Engineer: The target is integration host factor subunit alpha, with this sequence: MIVNALSKAIMAETLCDELKLNKPVAKEMVENFFEELRHALENGQHVKLSGFGNFTLRDKPQRPGRNPKTGEEIPVEARRVVTFKPGLKLKTKIEKIGK

The starting minibinder is: SREEIIEFRDEQDREKKKNLRKAVKLYYEMQRSGDSKEARRLKREKRGYLAKAYVAFEIIQILDAKLDQ

Predicted structure:
């Protein structure tokens, strides 16, 4: 699954709503976490969670975009995003439970 | 079964919250730390809990997709 702005937002909301963390602090904590993962992966390091899977990078190509306030077309730049890939053990457990 | 998916999802929700609580606790301990080496150690430990919480979040999303089928 590719990490995106919605995933970051939901994680930050959980910190605020359930754990009563100040909203700016929650957002900073989540953003810093994903930036640290991206940095490690860009340096060629593997980030594994034993028994669950690993984090990888995916390249997102440049695509058309638009400034929502002005309507001006501004291309969305190519970027690398963090994604989590479940390993075989986790996939197998989820499949067995779902049957 | 659907019931087993829901039970596993609830377990993952509890794991998510548990790990987030630990990360928040370490965040505040870092704020009170006067030793830069201890603060760096706490930061690494906090990052580990955030990673575990995020994985639980990802598992919940996978299970929610199955429940919507």
């Amino acid at each position: 699954m590719i990490v995106n702005a919605l995933s970051k937002a939901i994680m930050a909301e959980t910190l605020c709503d359930e754990l009563k963390l100040n909203k700016p602090v929650a957002k900073e904590m989540v953003e810093n976490f994903f930036e640290e993962l991206r940095h490690a992966l860009e340096n060629g390091q593997h980030v594994k969670l034993s028994g669950f899977g690993n984090f990888t990078l995916r390249d997102k190509p440049q695509r058309p975009g638009r400034n929502p306030k002005t309507g001006e077309e501004i291309p969305v730049e190519a970027r690398r995003v963090v994604t989590f890939k479940p390993g075989l053990k986790l996939k197998t457990k989820i499949e067995k439970i779902g049957k | 079964s659907r019931e087993e998916i829901i039970e596993f999802r609830d377990e993952q929700d509890r794991e998510k919250k548990k790990n987030l609580r630990k990360a928040v606790k370490l965040y505040y301990e870092m704020q009170r730390s006067g030793d830069s080496k201890e603060a760096r150690r706490l930061k690494r430990e906090k990052r580990g809990y955030l990673a575990k919480a995020y994985v639980a979040f990802e598992i919940i999303q996978i299970l929610d997709a199955k429940l919507d089928q």

Analyst: Every structure and outcome here is a computed prediction, and none comes from an assay.

Engineer: The first step is F8->Y, in the binder's first helix. What happens?

Analyst: The design is predicted to bind more tightly and becomes the current lead. Tyrosine lies against target K93 and I97 just as phenylalanine does. Its hydroxyl may suit a partly exposed spot beside a lysine, but the contacts themselves don't explain the gain.

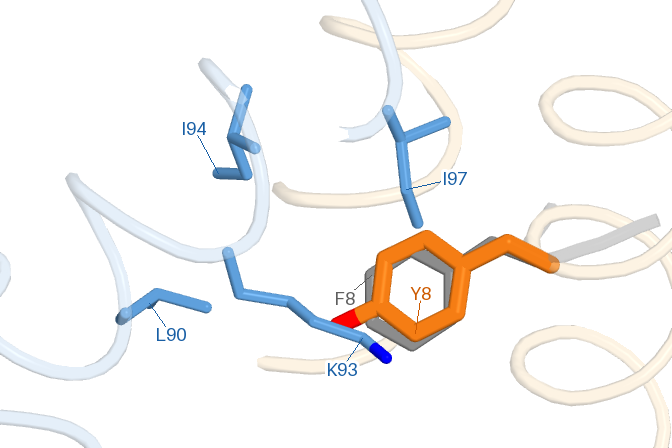
F8->Y beside target L90, K93, I94 and I97, with the old side chain gray, the new one orange and target residues blue. The close-ups each come from a single predicted structure, whose polar contacts are dashed; some don't hold up in repeat predictions, and the text doesn't count them.

Engineer: What about Y8->W/A51->I/Y54->I/I59->T?

Analyst: The modelled interface deteriorates, so the current lead stays. W8 reaches more of the target, adding L90 and I94. In the binder's second helix, however, I51 trades target F33, L49 and F55 for V47, I54 loses target V3, and T59 only grazes target L90. A poorer fit along this hydrophobic stretch may outweigh the larger ring.

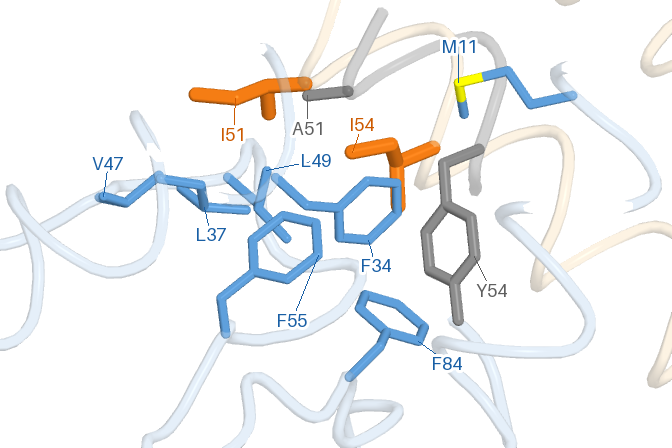
Y54->I and A51->I among target M11, F34, V47, L49 and F55.

Engineer: And E4->R/Y54->K?

Analyst: Predicted binding is far weaker, and the binder can't be placed reliably. In the current lead, E4 just brushes target I97, while Y54 nestles among target V3, M11, F34 and F55. Burying a charge there is the likelier cause, though the two changes aren't separated.

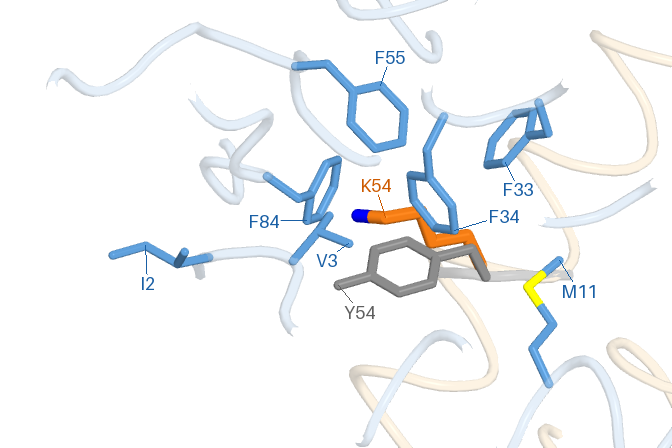
Y54->K, laid onto the earlier pose, near target V3, M11, F34 and F55.

Engineer: How does Y28->F/L50->R/E58->V/K66->R fare?

Analyst: It is predicted to bind much more weakly, again with an uncertain pose. The original residues meet target L21 through Y28, M29 and F33 through L50, M1 through E58, and G98 through K66. I suspect L50->R, which puts a charge against nonpolar side chains, but any of the four could contribute.

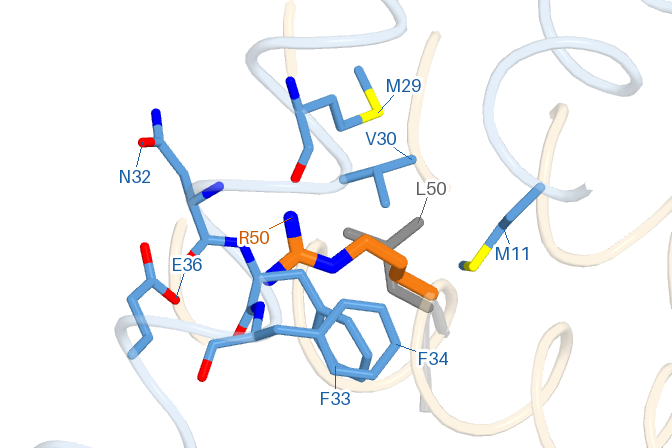
L50->R, laid onto the earlier pose, near target M29, F33 and F34.

Engineer: What comes of K17->G/A51->V/F57->H?

Analyst: The modelled interface deteriorates sharply, leaving no trustworthy pose. Glycine removes K17's salt bridge to target E18 and tends to loosen a helix. Histidine is more polar than F57, which rests on target S7 and I10. Valine may crowd the space A51 fills among target F33, L49 and F55.

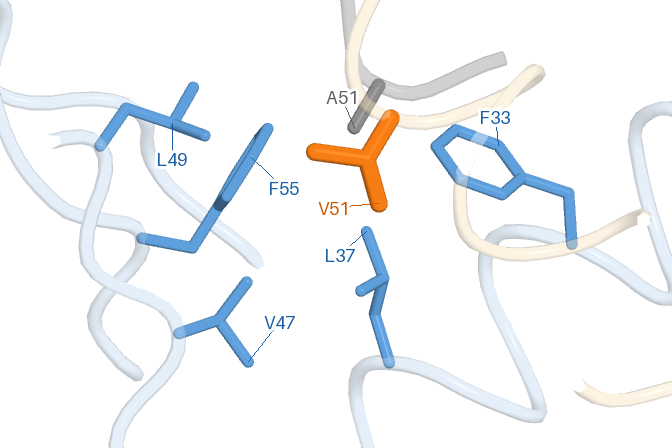
A51->V beside target F33, L49 and F55.

Engineer: Next comes S1->G/R47->N.

Analyst: This pair is predicted to bind more tightly and is carried forward. S1 has only a faint contact with target I97 and K99, whereas G1 forms a backbone hydrogen bond with target G98, perhaps helped by glycine's flexibility. N47 keeps target F33 but gives up the salt bridge to target E36, which therefore looks dispensable. Binder K16 also gains a salt bridge with target E18.

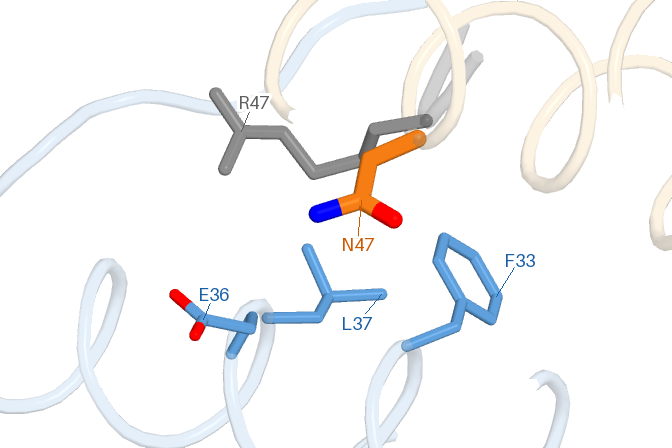
R47->N near target F33, E36 and L37.

Engineer: What does R21->L/Y28->V/N47->H do?

Analyst: It weakens predicted binding greatly. Binder L21 still meets target L19, and H47 even adds a hydrogen bond to target N32 and contact with E36. But the short V28 no longer holds target L21, binder L20 leaves target L19, and K16's salt bridge goes. The first helix's looser grip may matter more than the additions.

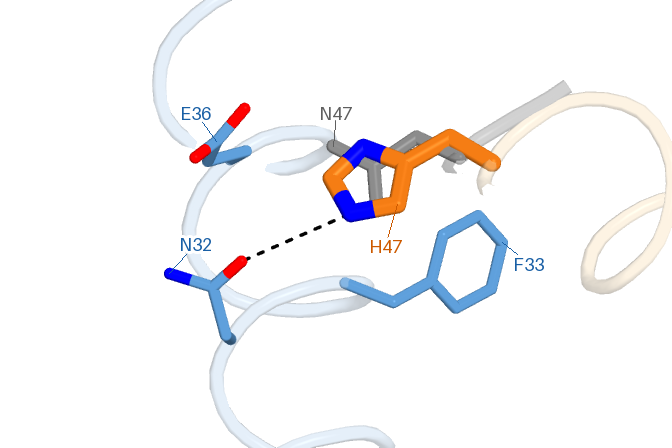
N47->H near target N32, F33 and E36.

Engineer: And A23->I/L63->Q?

Analyst: The design is predicted to bind far more weakly. I23 presses against target M29, which alanine only skims, and position 63 stays at the fringe of target I97. The pose shifts, and although binder Y8 and E11 find target K96, G1 and E4 lose their hold around target I97 and G98. The added bulk may push the binder out of place.

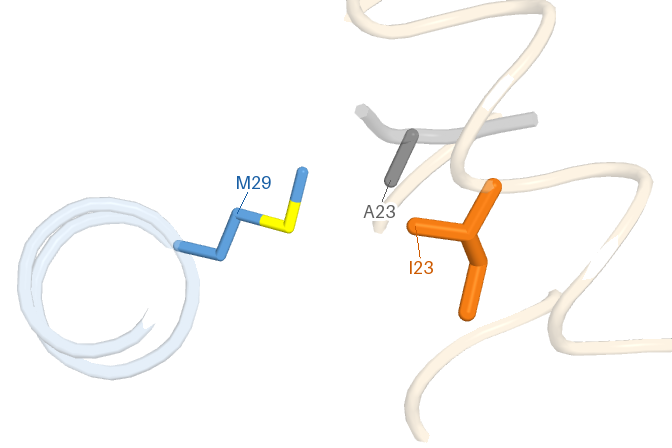
A23->I beside target M29.

Engineer: How about E4->M/I5->T/K16->R/L20->M?

Analyst: The modelled interface deteriorates. Binder E4 and I5 both lie against target I97 and G98, with E4 hydrogen-bonding to the G98 backbone, and their replacements make only glancing contact. R16 preserves the salt bridge to target E18, while M20 trades target L19 for T14. The weaker hold on the target's tail is a plausible cause.

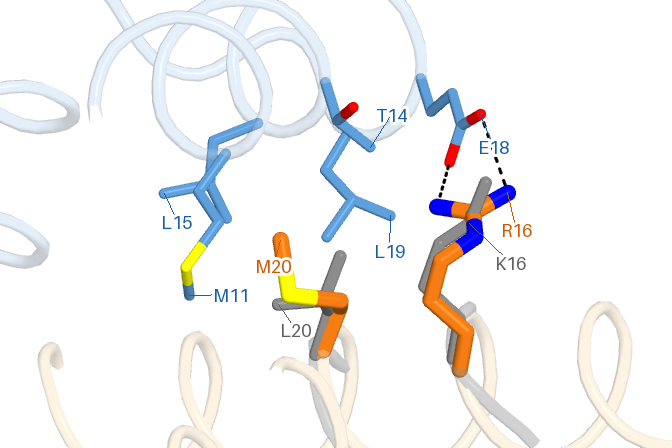
L20->M and K16->R near target T14, L15, E18 and L19.

Engineer: What happens with R21->K/I62->S?

Analyst: Predicted binding is about the same, and the current lead stands. K21 rests on target L19 as arginine does. S62 gives up target M1 and most of its contact with I94, but binder L63 now meets I94, which may compensate.

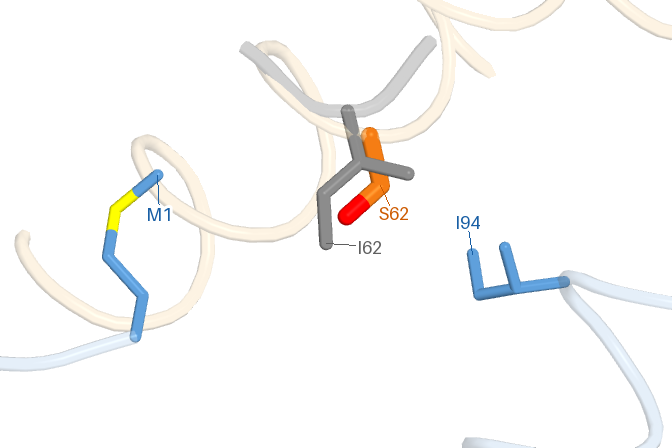
I62->S near target M1 and I94.

Engineer: And K16->Y/K46->M/K52->Y?

Analyst: The modelled interface improves, making this the current lead. Y16 exchanges the salt bridge to target E18 for contact with M11 and a hydrogen bond to T14. M46 settles against target M29, and Y52 covers target L49 and F52, where the lysines make little or no contact. Uncharged, largely hydrophobic side chains seem to suit these nonpolar patches, though no single change can take the credit.

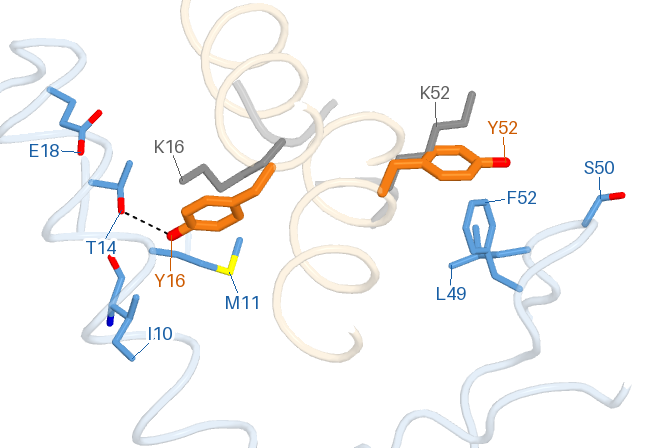
K16->Y and K52->Y near target M11, T14, E18, L49 and F52.

Engineer: What does E58->L do alone?

Analyst: It is predicted to bind much more weakly. E58 lies against target F84, so leucine might seem a natural fit, yet it finds no lasting contact. Farther away, binder G1 loses its backbone hydrogen bonds to target I97 and K99, and I5 leaves I97. That suggests the binder sits differently, but the contacts don't say why.

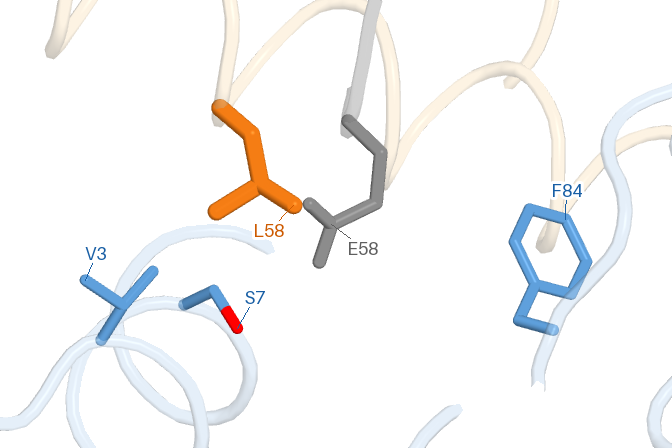
E58->L near target V3, S7 and F84.

Engineer: And D68->A, near the binder's C-terminus?

Analyst: The modelled interface is essentially unchanged, so D68 stays. Neither side chain engages the target, which probably explains why removing the charge matters so little.

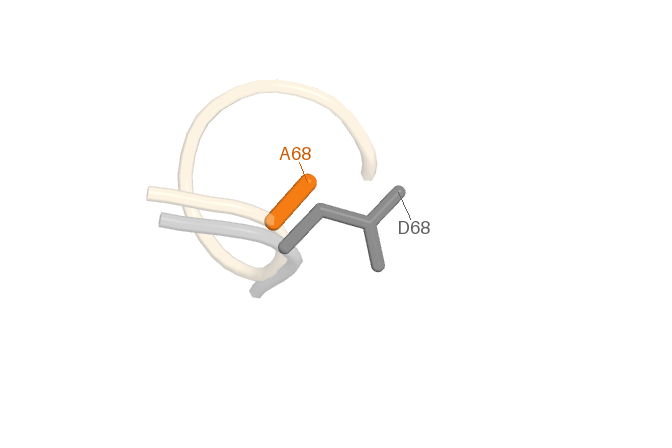
D68->A, with no target residue close enough to draw.

Engineer: What about Y54->F?

Analyst: Predicted binding holds level, and the current lead keeps tyrosine. Phenylalanine loses target S7 but retains M11, F33, F34 and F55. The ring appears to do the work in this pocket, with the hydroxyl optional.

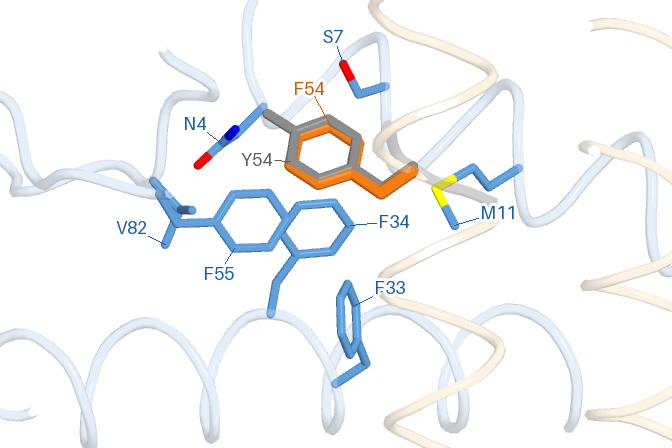
Y54->F among target S7, M11, F33, F34 and F55.

Engineer: How does G1->S/Y16->N/K18->R/Y52->K turn out?

Analyst: It is predicted to bind more weakly. S1 lacks glycine's backbone hydrogen bonds to target I97 and K99. N16 hardly reaches target T14, and K52 only brushes target L49, so both tyrosines' contacts largely vanish. Binder position 18 stays clear of the target either way. The result fits a role for the glycine and the rings without apportioning it.

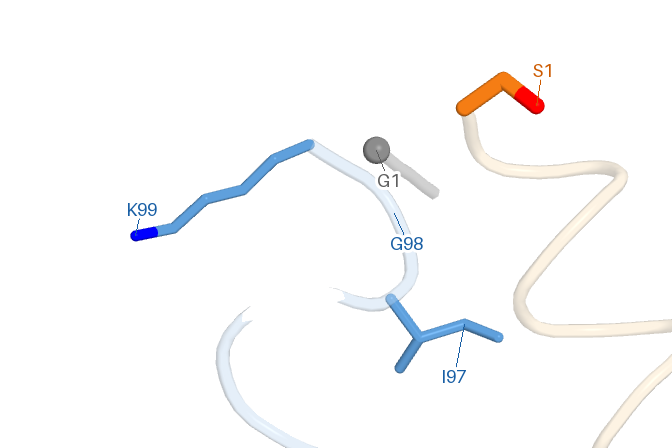
G1->S beside target I97, G98 and K99.

Engineer: And Q31->M/A56->Y/F57->L/E58->L?

Analyst: The modelled interface improves, and all four changes enter the current lead. Y56 reaches target F52, which alanine doesn't. L57 keeps target S7 and I10, L58 meets target M1 as well as F84, and position 31 remains off the interface. Since E58->L alone is strongly unfavorable in the predictions, its effect seems to depend on its neighbors. Perhaps the smaller residue at 57 lets it settle.

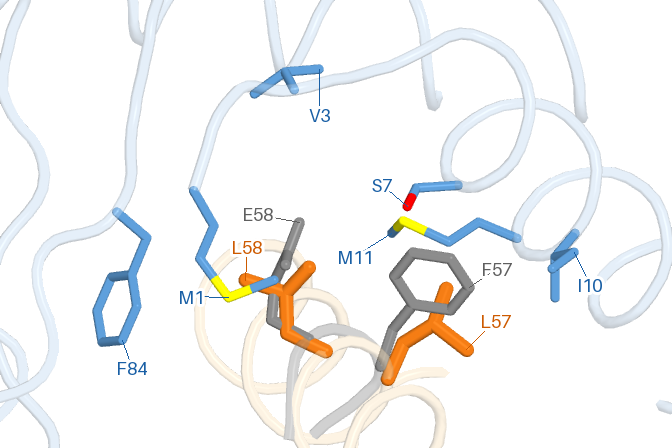
F57->L and E58->L near target M1, S7, I10 and F84.

Engineer: What follows from Y56->F?

Analyst: There is no real difference in predicted binding, so Y56 remains. Either ring lies against target F52, suggesting that the hydroxyl adds little.

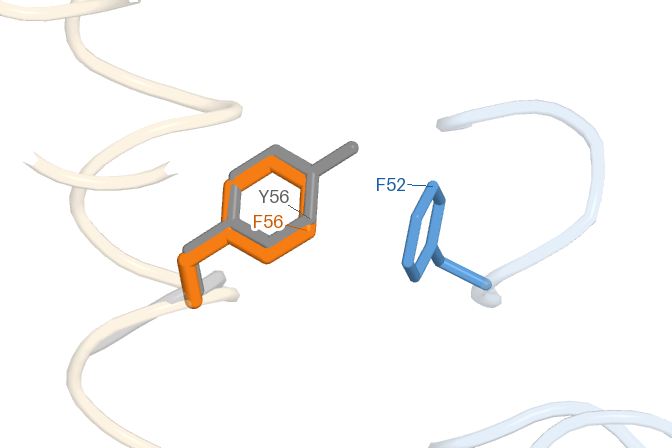
Y56->F beside target F52.

Engineer: And V24->A/Y52->A/Y54->F/L57->A?

Analyst: The modelled interface deteriorates severely. A24 keeps target L21 but loses L19, A52 loses target F52 and scarcely reaches L49, and A57 falls short of target S7 and I10. Y54->F is neutral alone in an earlier design, so the hydrophobic surface removed by the alanines is the likelier cause.

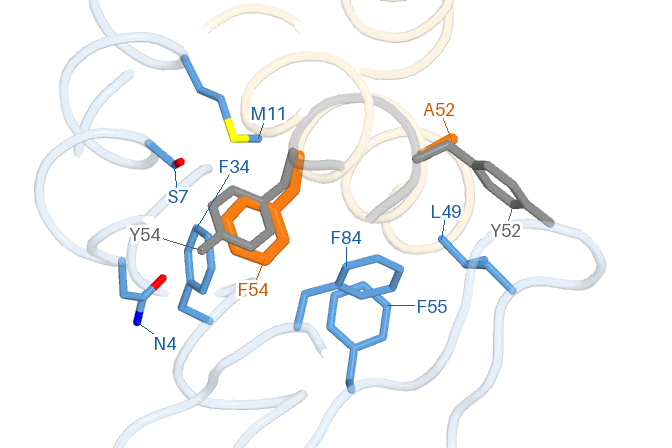
Y54->F and Y52->A near target S7, M11, F34, L49 and F55.

Engineer: What about L20->Y/V24->K?

Analyst: It is predicted to bind far more weakly, with no dependable pose, and is dropped. In the current lead, L20 fits against target T14 and L15, and V24 against target L19 and L21. A bulky ring and a charge probably disrupt this leucine-rich patch, though either might be enough.

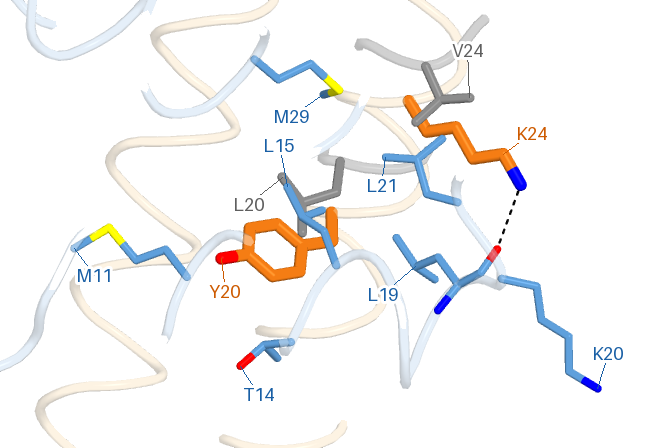
L20->Y and V24->K near target T14, L15, L19 and L21.

Engineer: Which design is best overall?

Analyst: The one carrying S1->G/F8->Y/K16->Y/Q31->M/K46->M/R47->N/K52->Y/A56->Y/F57->L/E58->L. It is predicted to bind far more tightly than the start, with a confidently modelled interface. Its sequence is: GREEIIEYRDEQDREYKKNLRKAVKLYYEMMRSGDSKEARRLKREMNGYLAYAYVYLLIIQILDAKLDQ

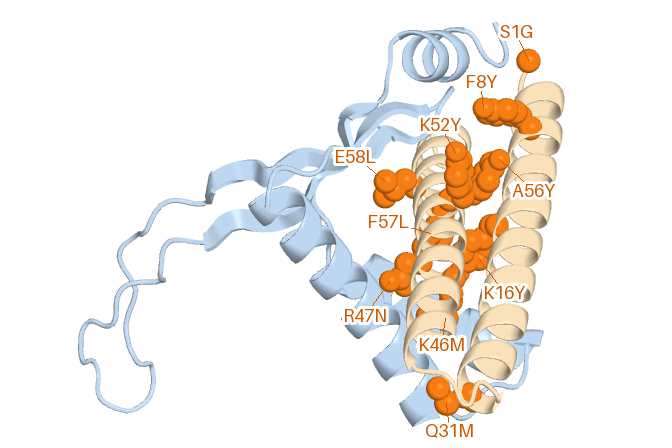
The whole final complex, with the target pale blue, the binder pale orange and side chains that differ from the start as orange spheres.

Engineer: So what does this target want from a binder?

Analyst: The predictions favor a broad hydrophobic face on the binder's second helix. That means an aromatic ring at 54 against target M11, F34 and F55, rings at 52 and 56 by target F52, and a small residue at 51. Aliphatic side chains at 46, 50, 55 and 57 to 59 cover target M1, I10, M29, F33, L49, F84 and L90, with L58 favored only alongside its companion changes.

On the first helix, they favor L20, V24 and Y28 against the target's leucines, and Y16 hydrogen-bonding to target T14. Binder G1, E4, I5 and Y8 hold the target's C-terminal stretch from K93 to G98. The salt bridges from binder positions 16 and 47 appear expendable.

They disfavor charges at 24, 50 and 54, extra bulk at 23 and 51, and trimming hydrophobic contacts back to alanine. Those cautions rest on combined changes, so each is less certain than the overall pattern.